# Fitting an antibody to the strands of a VOC family protein

An exposed stretch of beta strands poses a mixed chemical problem. Its backbone offers hydrogen bonds that demand precise geometry, while its side chains can set greasy groups beside charges that are costly to take out of water. The site on this target, a VOC family protein from Actinomycetes, had that character, with phenylalanines, an isoleucine and a valine lying among acidic residues and glutamines.

Target sequence: MSLDAKMITVDCAEPRKLAAWWAEVLDTEIAQDFGGEFVIVGAQPLVLGFQHVPEPRQVKNRVHVDFHTEDRPTEVDRLVELGASVVGEHSAGPLTWTVLRDPEGNEFCVAG

The binder was an antibody Fv, a pair of heavy and light variable domains.

Starting sequences: VH: EVKLLESGGGLVKPGGSLKLSCTASGITSSKYFASWVRQIPEKRLEWVASILNNGQKFYPDSVAGRFTISRDNVRNILYLQMSSLRSEDTALYYCARGSNLDYWGQGTLVTVSS VL: DIVMTQAAFSNPVTLGTSASISCRSTKSLLFRNGANVLYWYLQKPGQSPQLLIYQGSNLFSGVPNRFSSSGSGTDFTLRISRVEAEDVGVYYCAQLLIFSSTFGGGTKLEIK

Co-folded model of the target and the binder:
Amino acid sequence: MSLDAKMITVDCAEPRKLAAWWAEVLDTEIAQDFGGEFVIVGAQPLVLGFQHVPEPRQVKNRVHVDFHTEDRPTEVDRLVELGASVVGEHSAGPLTWTVLRDPEGNEFCVAG
Amino acid sequence: EVKLLESGGGLVKPGGSLKLSCTASGITSSKYFASWVRQIPEKRLEWVASILNNGQKFYPDSVAGRFTISRDNVRNILYLQMSSLRSEDTALYYCARGSNLDYWGQGTLVTVSS
Amino acid sequence: DIVMTQAAFSNPVTLGTSASISCRSTKSLLFRNGANVLYWYLQKPGQSPQLLIYQGSNLFSGVPNRFSSSGSGTDFTLRISRVEAEDVGVYYCAQLLIFSSTFGGGTKLEIK
């Protein structure tokens, strides 16, 4: 018996809005929408879920998604144009990545 | 009007392969969730594959590793490649579109028999 | 992993009266944040299935409002008021989620 990861769920204030933003970012679509209380976006290898919670985000996320792309500077510029904000850029050996926030302030990384 | 038409069914021996196709008309976007569902006559329906427009695929354990769903978004064709076929795969195979399985074709019969 | 159970036949009804069709699941169909993943389909003789009810109790476009679904958790009932001759067929309940979907065995509507 083993665990199979299926979905990453993001707690958020406005699931439909955040899901639509991520669908545009990832060039995909909303796969299921349960009355705006829970929304699923197609993403690989795991789908993204967006769950309404009444609590505001109070601290940085302790889990975030790391993406890879072939042209990080160009992709970061595109993400900022779409409404992301840059937190910083980091390097470790041959790896360089940018930390960003989505429109609800959730951190994620783009490497490449 | 949405119309879905399956084809490619037929008789095949156990261990064999078959590729099903489903054409769609009346859908102006390729972004809809697309699925294959099968039915043994007068028995239950069984979901066997789904695909998103970005190519992400989902299967139940009963067919995982044996069936491959794919799509041609330009031609608006959905495919099901079946391999390592077994007698329990005998069924009428429907394609369906929409995340609620909103629209269904008429089905194509696959018979797996010695 | 979820099993959906239906009786093979409904209680017989007279045309113009109401009918009820039961469905049970081995696990709750209340998904994240109260999302309901219950669906109902009708398969008329010689036809493919057609959607009646999605995500708990929502009528699909074009379905008469004499169809309704009630229940929660693991027990659900499709109700047909004023049964008509064209309602004859097999009714399937289903649990649909993007990564896992299952159907009940179907209930044939019996008319006296």

All structures and binding outcomes here came from computation, and none was measured. Residues are numbered sequentially along each chain, and the binder's are marked heavy or light. Each mutant was built on the best design so far, the current lead, beginning with the starting design.

## 1. Isoleucine at heavy 52

The model suggested that isoleucine in place of heavy Leu52 hindered recognition of the target. The leucine, in CDR-H2, had rested against target Ala31, and the mutant could not be placed reliably. Isoleucine is the same size but branches closer to the backbone, so shape may have mattered here.

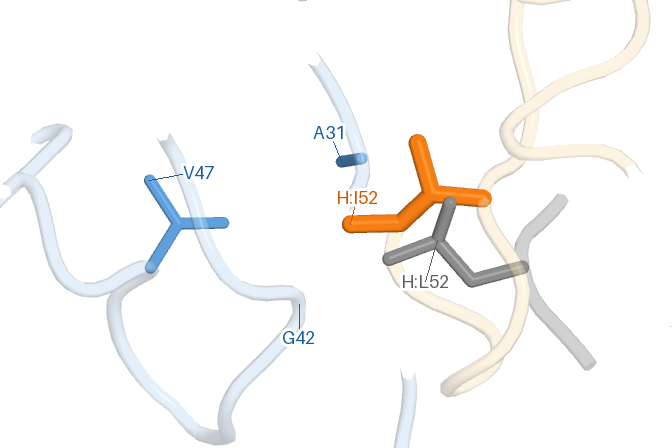
Isoleucine in place of heavy Leu52 near target Ala31, Gly42 and Val47, with the old side chain gray, the new one orange and target residues blue. Throughout, dashed lines are the polar contacts of just the one model drawn; the description keeps to bonds found in a majority of the models.

## 2. A proline in each chain

With proline in place of both heavy Tyr32 and light Arg32, isoleucine in place of light Val37 and phenylalanine in place of light Tyr39, the binder showed a large loss in predicted affinity relative to the current lead. Light Arg32 had hydrogen-bonded to target Thr9 and leaned on Phe38, light Val37 had met target Phe34, and the tyrosines had only grazed the surface. No dependable complex emerged. Proline cannot supply arginine's hydrogen bond and may have distorted either loop, though no substitution was isolated.

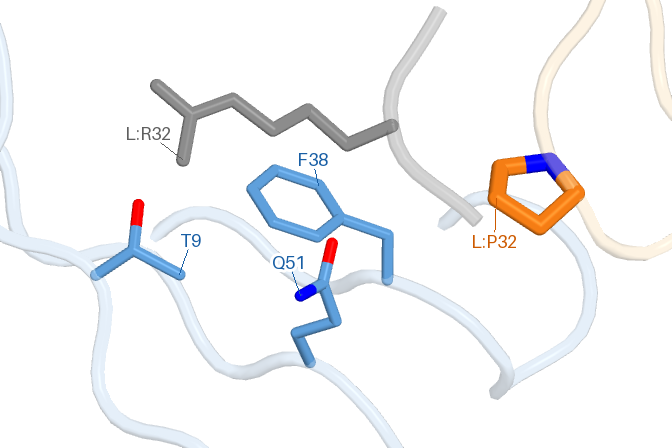
Proline in place of light Arg32, laid onto the earlier design's pose beside target Thr9, Phe38 and Gln51.

## 3. Four light-chain substitutions

In this model, leucine in place of both light Phe31 and light Ile98, serine in place of light Ala35 and phenylalanine in place of light Tyr39 appeared to leave the binder far worse at binding. Light Phe31, Ala35 and Ile98 had touched target Phe38, Phe34 and Ile40, respectively. The mutant's position was uncertain, but disturbing several nonpolar contacts together could explain the loss.

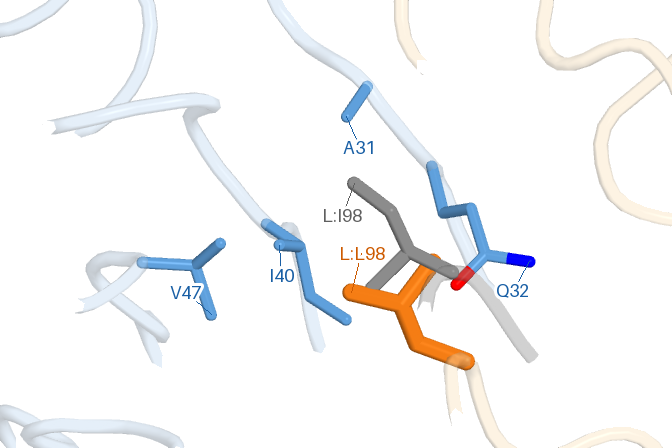
Leucine in place of light Ile98, with target Ala31, Gln32, Ile40 and Val47.

## 4. Shifting the heavy chain's charge

With glycine in place of heavy Lys31, histidine in place of heavy Tyr32, glutamate in place of heavy Leu52 and leucine in place of light Ala35, predicted binding was far worse. Heavy Lys31 had lain against target Glu29, and heavy Leu52 against target Ala31. Removing a positive charge and adding a negative one near an acidic stretch was plausibly unfavorable, although the combined changes and lack of a trustworthy structure left the cause open.

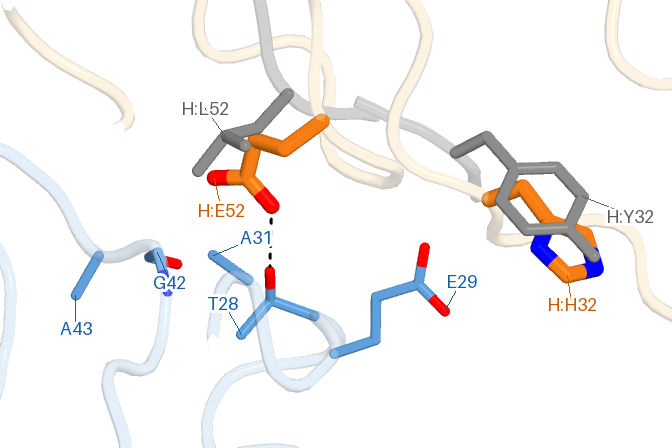
Glutamate in place of heavy Leu52 and histidine in place of heavy Tyr32, near target Thr28, Glu29 and Ala31.

## 5. Methionine at light 31

For the binder carrying methionine in place of light Phe31, modelled association was strongly disfavored relative to the current lead. The original CDR-L1 ring had sat against target Phe38, and the mutant found no convincing placement. Methionine is also hydrophobic, which suggested that the ring's flat, rigid shape was important.

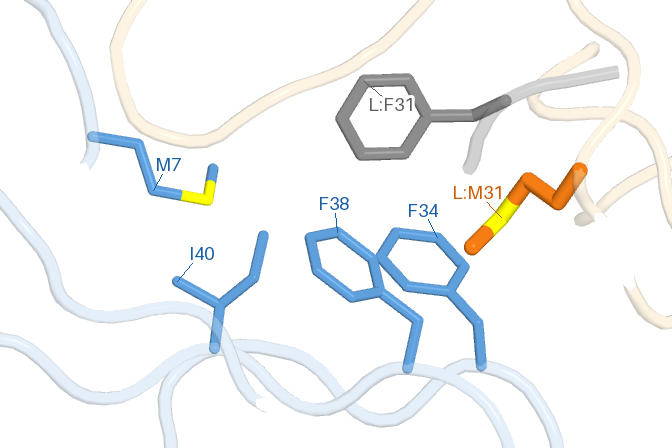
Methionine in place of light Phe31, among target Met7, Phe34, Phe38 and Ile40.

## 6. CDR-H2 and the light chain together

The model suggested that phenylalanine in place of heavy Asn53, leucine in place of heavy Gln56, isoleucine in place of light Val37 and asparagine in place of light Leu96 hindered recognition. Heavy Asn53 had touched target Glu29, while heavy Gln56 had hydrogen-bonded to the backbone of target Ala43. A leucine side chain cannot make that bond, but the complex was too uncertain to show what had caused the loss.

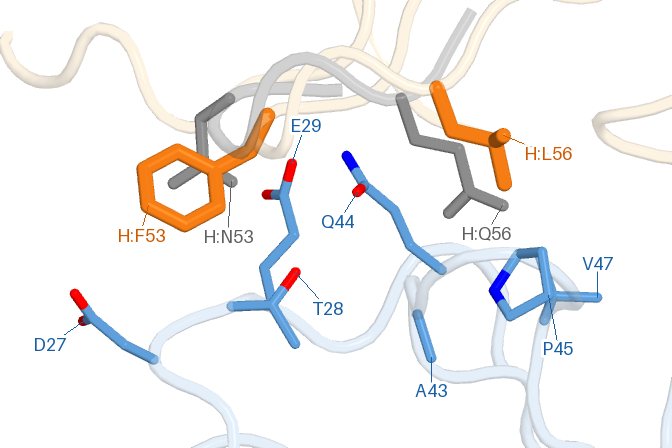
Leucine in place of heavy Gln56 and phenylalanine in place of heavy Asn53, near target Asp27 to Glu29 and Ala43 to Pro45.

## 7. Valine at light 36

With valine in place of light Asn36, the binder showed a loss in predicted affinity. The asparagine had only brushed target Phe34, and the mutant gave no reliable complex, so the contacts did not explain the result.

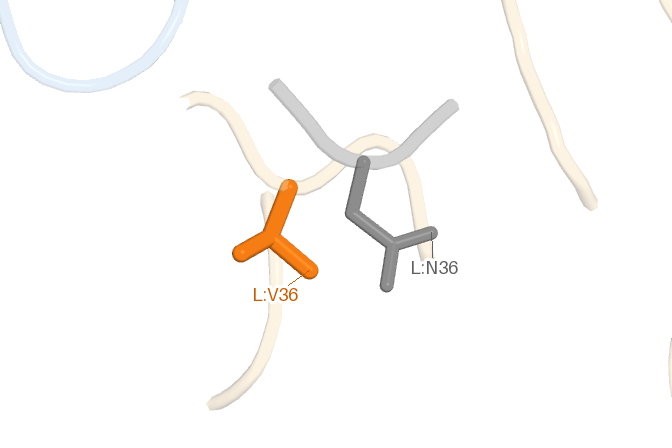
Valine in place of light Asn36, with no target residue close enough to be drawn.

## 8. Phenylalanine at heavy 53

In this model, phenylalanine in place of heavy Asn53 appeared to leave the binder better at binding the target. Where the asparagine had simply rested against target Glu29, the new residue made a backbone hydrogen bond to it. The ring cannot form that bond itself, so it may have helped CDR-H2 settle in a suitable position. The same substitution had been part of mutant 6, a reminder that a losing combination can hide a useful change. This mutant became the current lead.

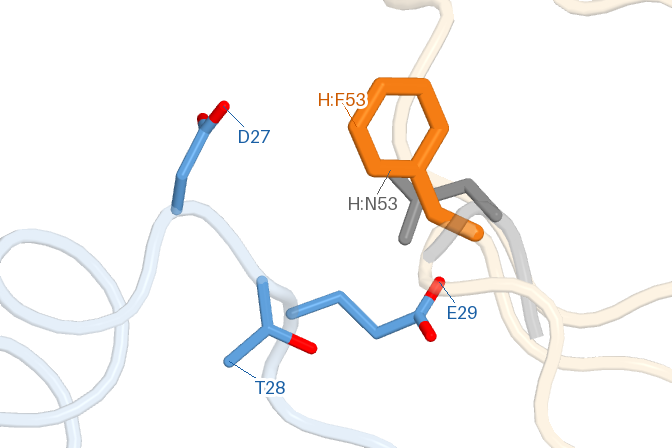
Phenylalanine in place of heavy Asn53, beside target Asp27, Thr28 and Glu29.

## 9. Leucine at heavy 56

With leucine in place of heavy Gln56, computed binding was far worse than for the new lead. The glutamine had hydrogen-bonded to the backbone of target Ala43 and Pro45 and lain against Gln44. The mutant could not be positioned with confidence. In this background, leucine presumably gave up those bonds without enough in return.

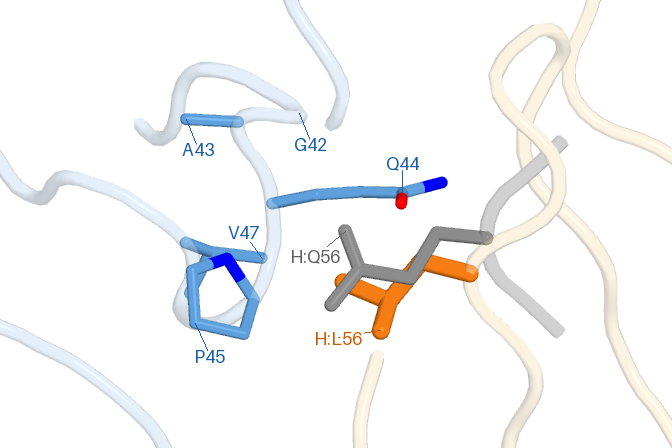
Leucine in place of heavy Gln56, beside target Gly42 to Pro45 and Val47.

## 10. Threonine at heavy 33

For the binder carrying threonine in place of heavy Phe33, predicted association was strongly disfavored. This CDR-H1 ring had made only glancing contact with target Glu29, too little to explain the loss, and the mutant's placement was unresolved. The ring may have supported neighboring loops in this version of the antibody.

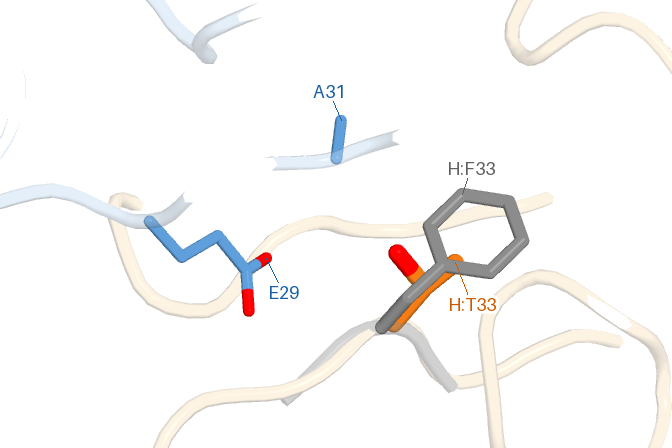
Threonine in place of heavy Phe33, with target Glu29 and Ala31.

## 11. Valine at light 31

The model suggested that valine in place of light Phe31 severely hindered recognition. No credible complex formed, and the short valine probably could not reproduce the ring's contact with target Phe38. Taken with the methionine result, this pointed to a preference for an aromatic side chain.

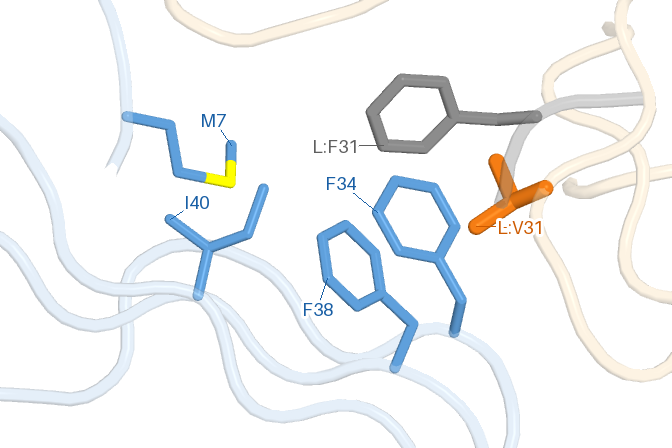
Valine in place of light Phe31, among target Met7, Phe34, Phe38 and Ile40.

## 12. Glycine at heavy 54

With glycine in place of heavy Asn54, the binder showed a large loss in computed affinity. The asparagine had made a backbone hydrogen bond to target Gln44, and the mutant's contacts could not be established. Glycine retains the backbone groups needed for such a bond, so its extra flexibility may instead have unsettled CDR-H2.

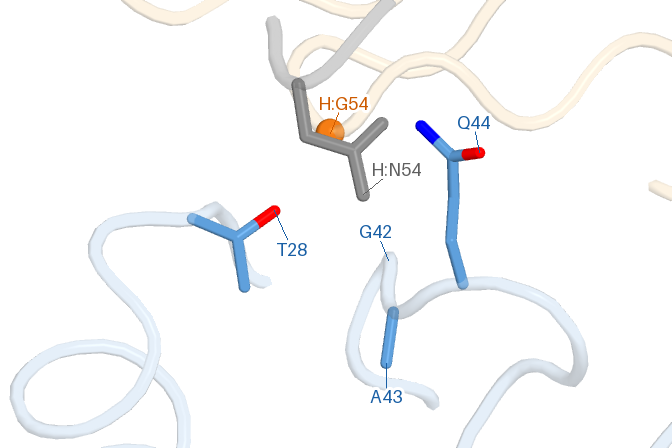
Glycine in place of heavy Asn54, near target Thr28 and Gly42 to Gln44.

## 13. Substitutions in four loops

In this model, threonine in place of heavy Phe33, leucine in place of heavy Gln56, phenylalanine in place of heavy Leu101 and valine in place of light Gly34 appeared to leave the binder far better at binding.

Heavy Thr33 hydrogen-bonded to target Glu29 through both backbone and side chain, its hydroxyl being a natural partner for a carboxylate. Heavy Leu56 exchanged glutamine's hydrogen bonds for a fit against target Gly42, Gln44 and Pro45. Light Val34 reached target Glu37, where glycine had made no lasting contact, while heavy position 101 had no steady contact before or after.

Elsewhere, heavy Lys31, Leu52 and Phe53 gained contacts with target Thr28, Ala31 and Asp27, respectively, and light Asn33 lost its hold on target Glu37 and Gln51. Heavy Thr33 and Leu56 had each fared badly alone on the same lead, so their value evidently depended on the combination, perhaps through a shift in how the antibody sat. All four substitutions were carried forward in the new current lead.

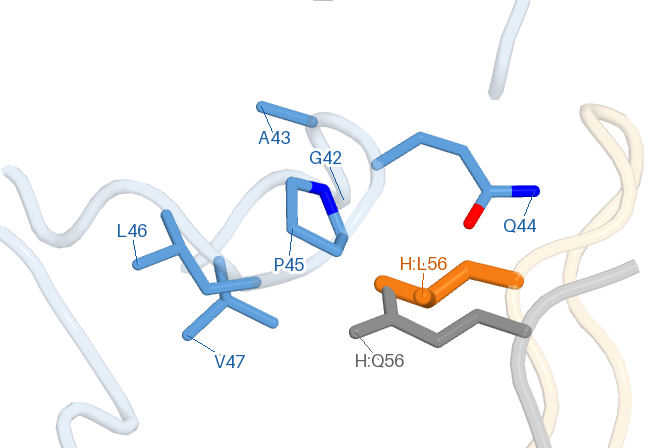
Leucine in place of heavy Gln56, alongside target Gly42 to Val47.

## 14. Heavy 53 and two light-chain loops

With arginine in place of heavy Phe53, isoleucine in place of light Arg32 and threonine in place of both light Leu97 and light Ile98, predicted binding was far worse. Heavy Phe53 had covered target Asp27 and Thr28, light Arg32 had bonded to target Thr9, and light Leu97 and Ile98 had engaged target Phe34 and Gln32. No secure placement remained, and any of these disruptions could have contributed.

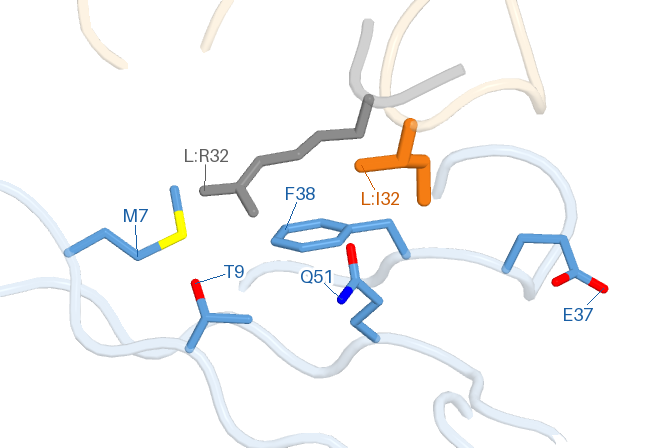
Isoleucine in place of light Arg32, near target Thr9, Glu37 and Phe38.

## 15. Tryptophan at heavy 58

For the binder carrying tryptophan in place of heavy Phe58, modelled association was about on par with the current lead. Both rings rested on target Val47. The larger one apparently fitted but found no new partner, and the lead kept phenylalanine.

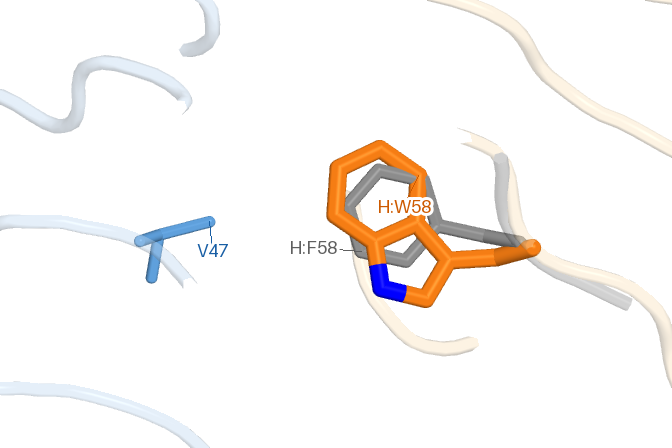
Tryptophan in place of heavy Phe58, beside target Val47.

## 16. An arginine in each chain

The model suggested that arginine in place of both heavy Ser99 and light Gln55, isoleucine in place of light Val34 and methionine in place of light Leu96 greatly hindered recognition. Locally, little looked amiss. Heavy Arg99 bonded to the backbone of target Ile30, light Ile34 added contacts with target Phe34 and Phe38, and light Arg55 and Met96 preserved the hydrogen bonds to target Asp33 and Gln32.

However, heavy Leu52 moved from target Ala31 to Gly42, and heavy Phe53 left target Asp27 and Thr28. The bulkier residues may have displaced CDR-H2, at a cost that the new contacts did not repay.

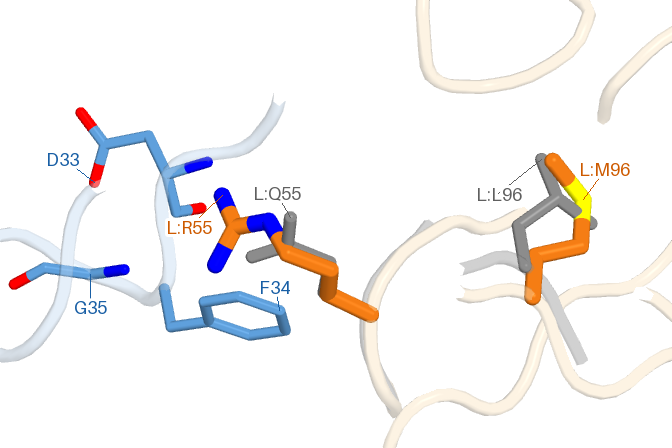
Arginine in place of light Gln55 and methionine in place of light Leu96, with target Asp33, Phe34 and Gly35.

## 17. Leucine at light 99

With leucine in place of light Phe99, the binder showed a large loss in predicted affinity. The CDR-L3 ring had spanned target Lys6 and Val47, whereas leucine reached only Lys6. Losing the hydrophobic contact with the valine was a likely cause.

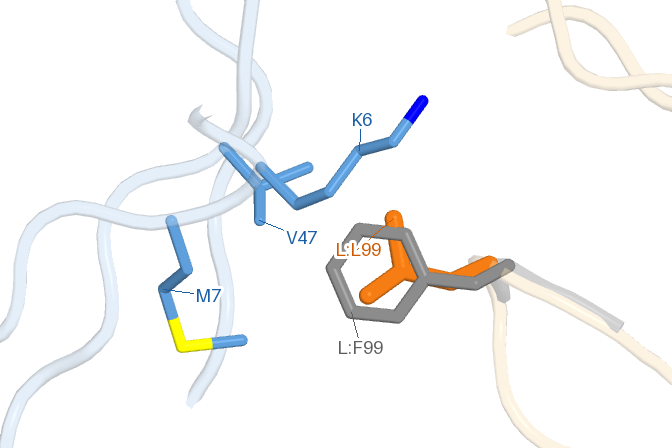
Leucine in place of light Phe99, with target Lys6, Met7 and Val47.

## What the target wanted from a binder

The best design overall was mutant 13, predicted to bind far better than the start, with a confidently modelled interface. It carried heavy Thr33, Phe53, Leu56 and Phe101, together with light Val34.

Final sequences: VH: EVKLLESGGGLVKPGGSLKLSCTASGITSSKYTASWVRQIPEKRLEWVASILFNGLKFYPDSVAGRFTISRDNVRNILYLQMSSLRSEDTALYYCARGSNFDYWGQGTLVTVSS VL: DIVMTQAAFSNPVTLGTSASISCRSTKSLLFRNVANVLYWYLQKPGQSPQLLIYQGSNLFSGVPNRFSSSGSGTDFTLRISRVEAEDVGVYYCAQLLIFSSTFGGGTKLEIK

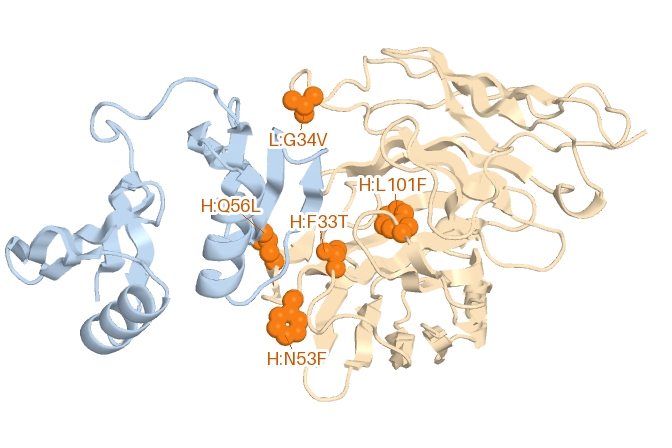
The whole final complex, with the target pale blue, the binder pale orange and side chains that differ from the start as orange spheres.

On the light chain, the predictions favored aromatic rings at position 31, against target Phe34 and Phe38, and at position 99, across target Lys6 and Val47. Nonpolar light Ala35, Val37 and Leu97 surrounded target Phe34. Hydrogen bonds ran from light Arg32 to target Thr9, from light Gln55 to target Asp33, and from the CDR-L3 backbone to target Gln32, although none was tested alone.

On the heavy chain, they favored leucine at 52, phenylalanine at 53 and asparagine at 54 along target Asp27 to Ala31, where heavy Lys31 also formed a salt bridge with target Asp27. Either phenylalanine or tryptophan served at heavy 58. A small hydroxyl side chain at heavy 33 and leucine at heavy 56 were favored only in the combination that included heavy Phe101 and light Val34.

The predictions argued against replacing the two light-chain rings with nonaromatic side chains, and against isoleucine at heavy 52, glycine at heavy 54 or valine at light 36. They also suggested avoiding added bulk that gains local contacts while CDR-H2 loses its fit.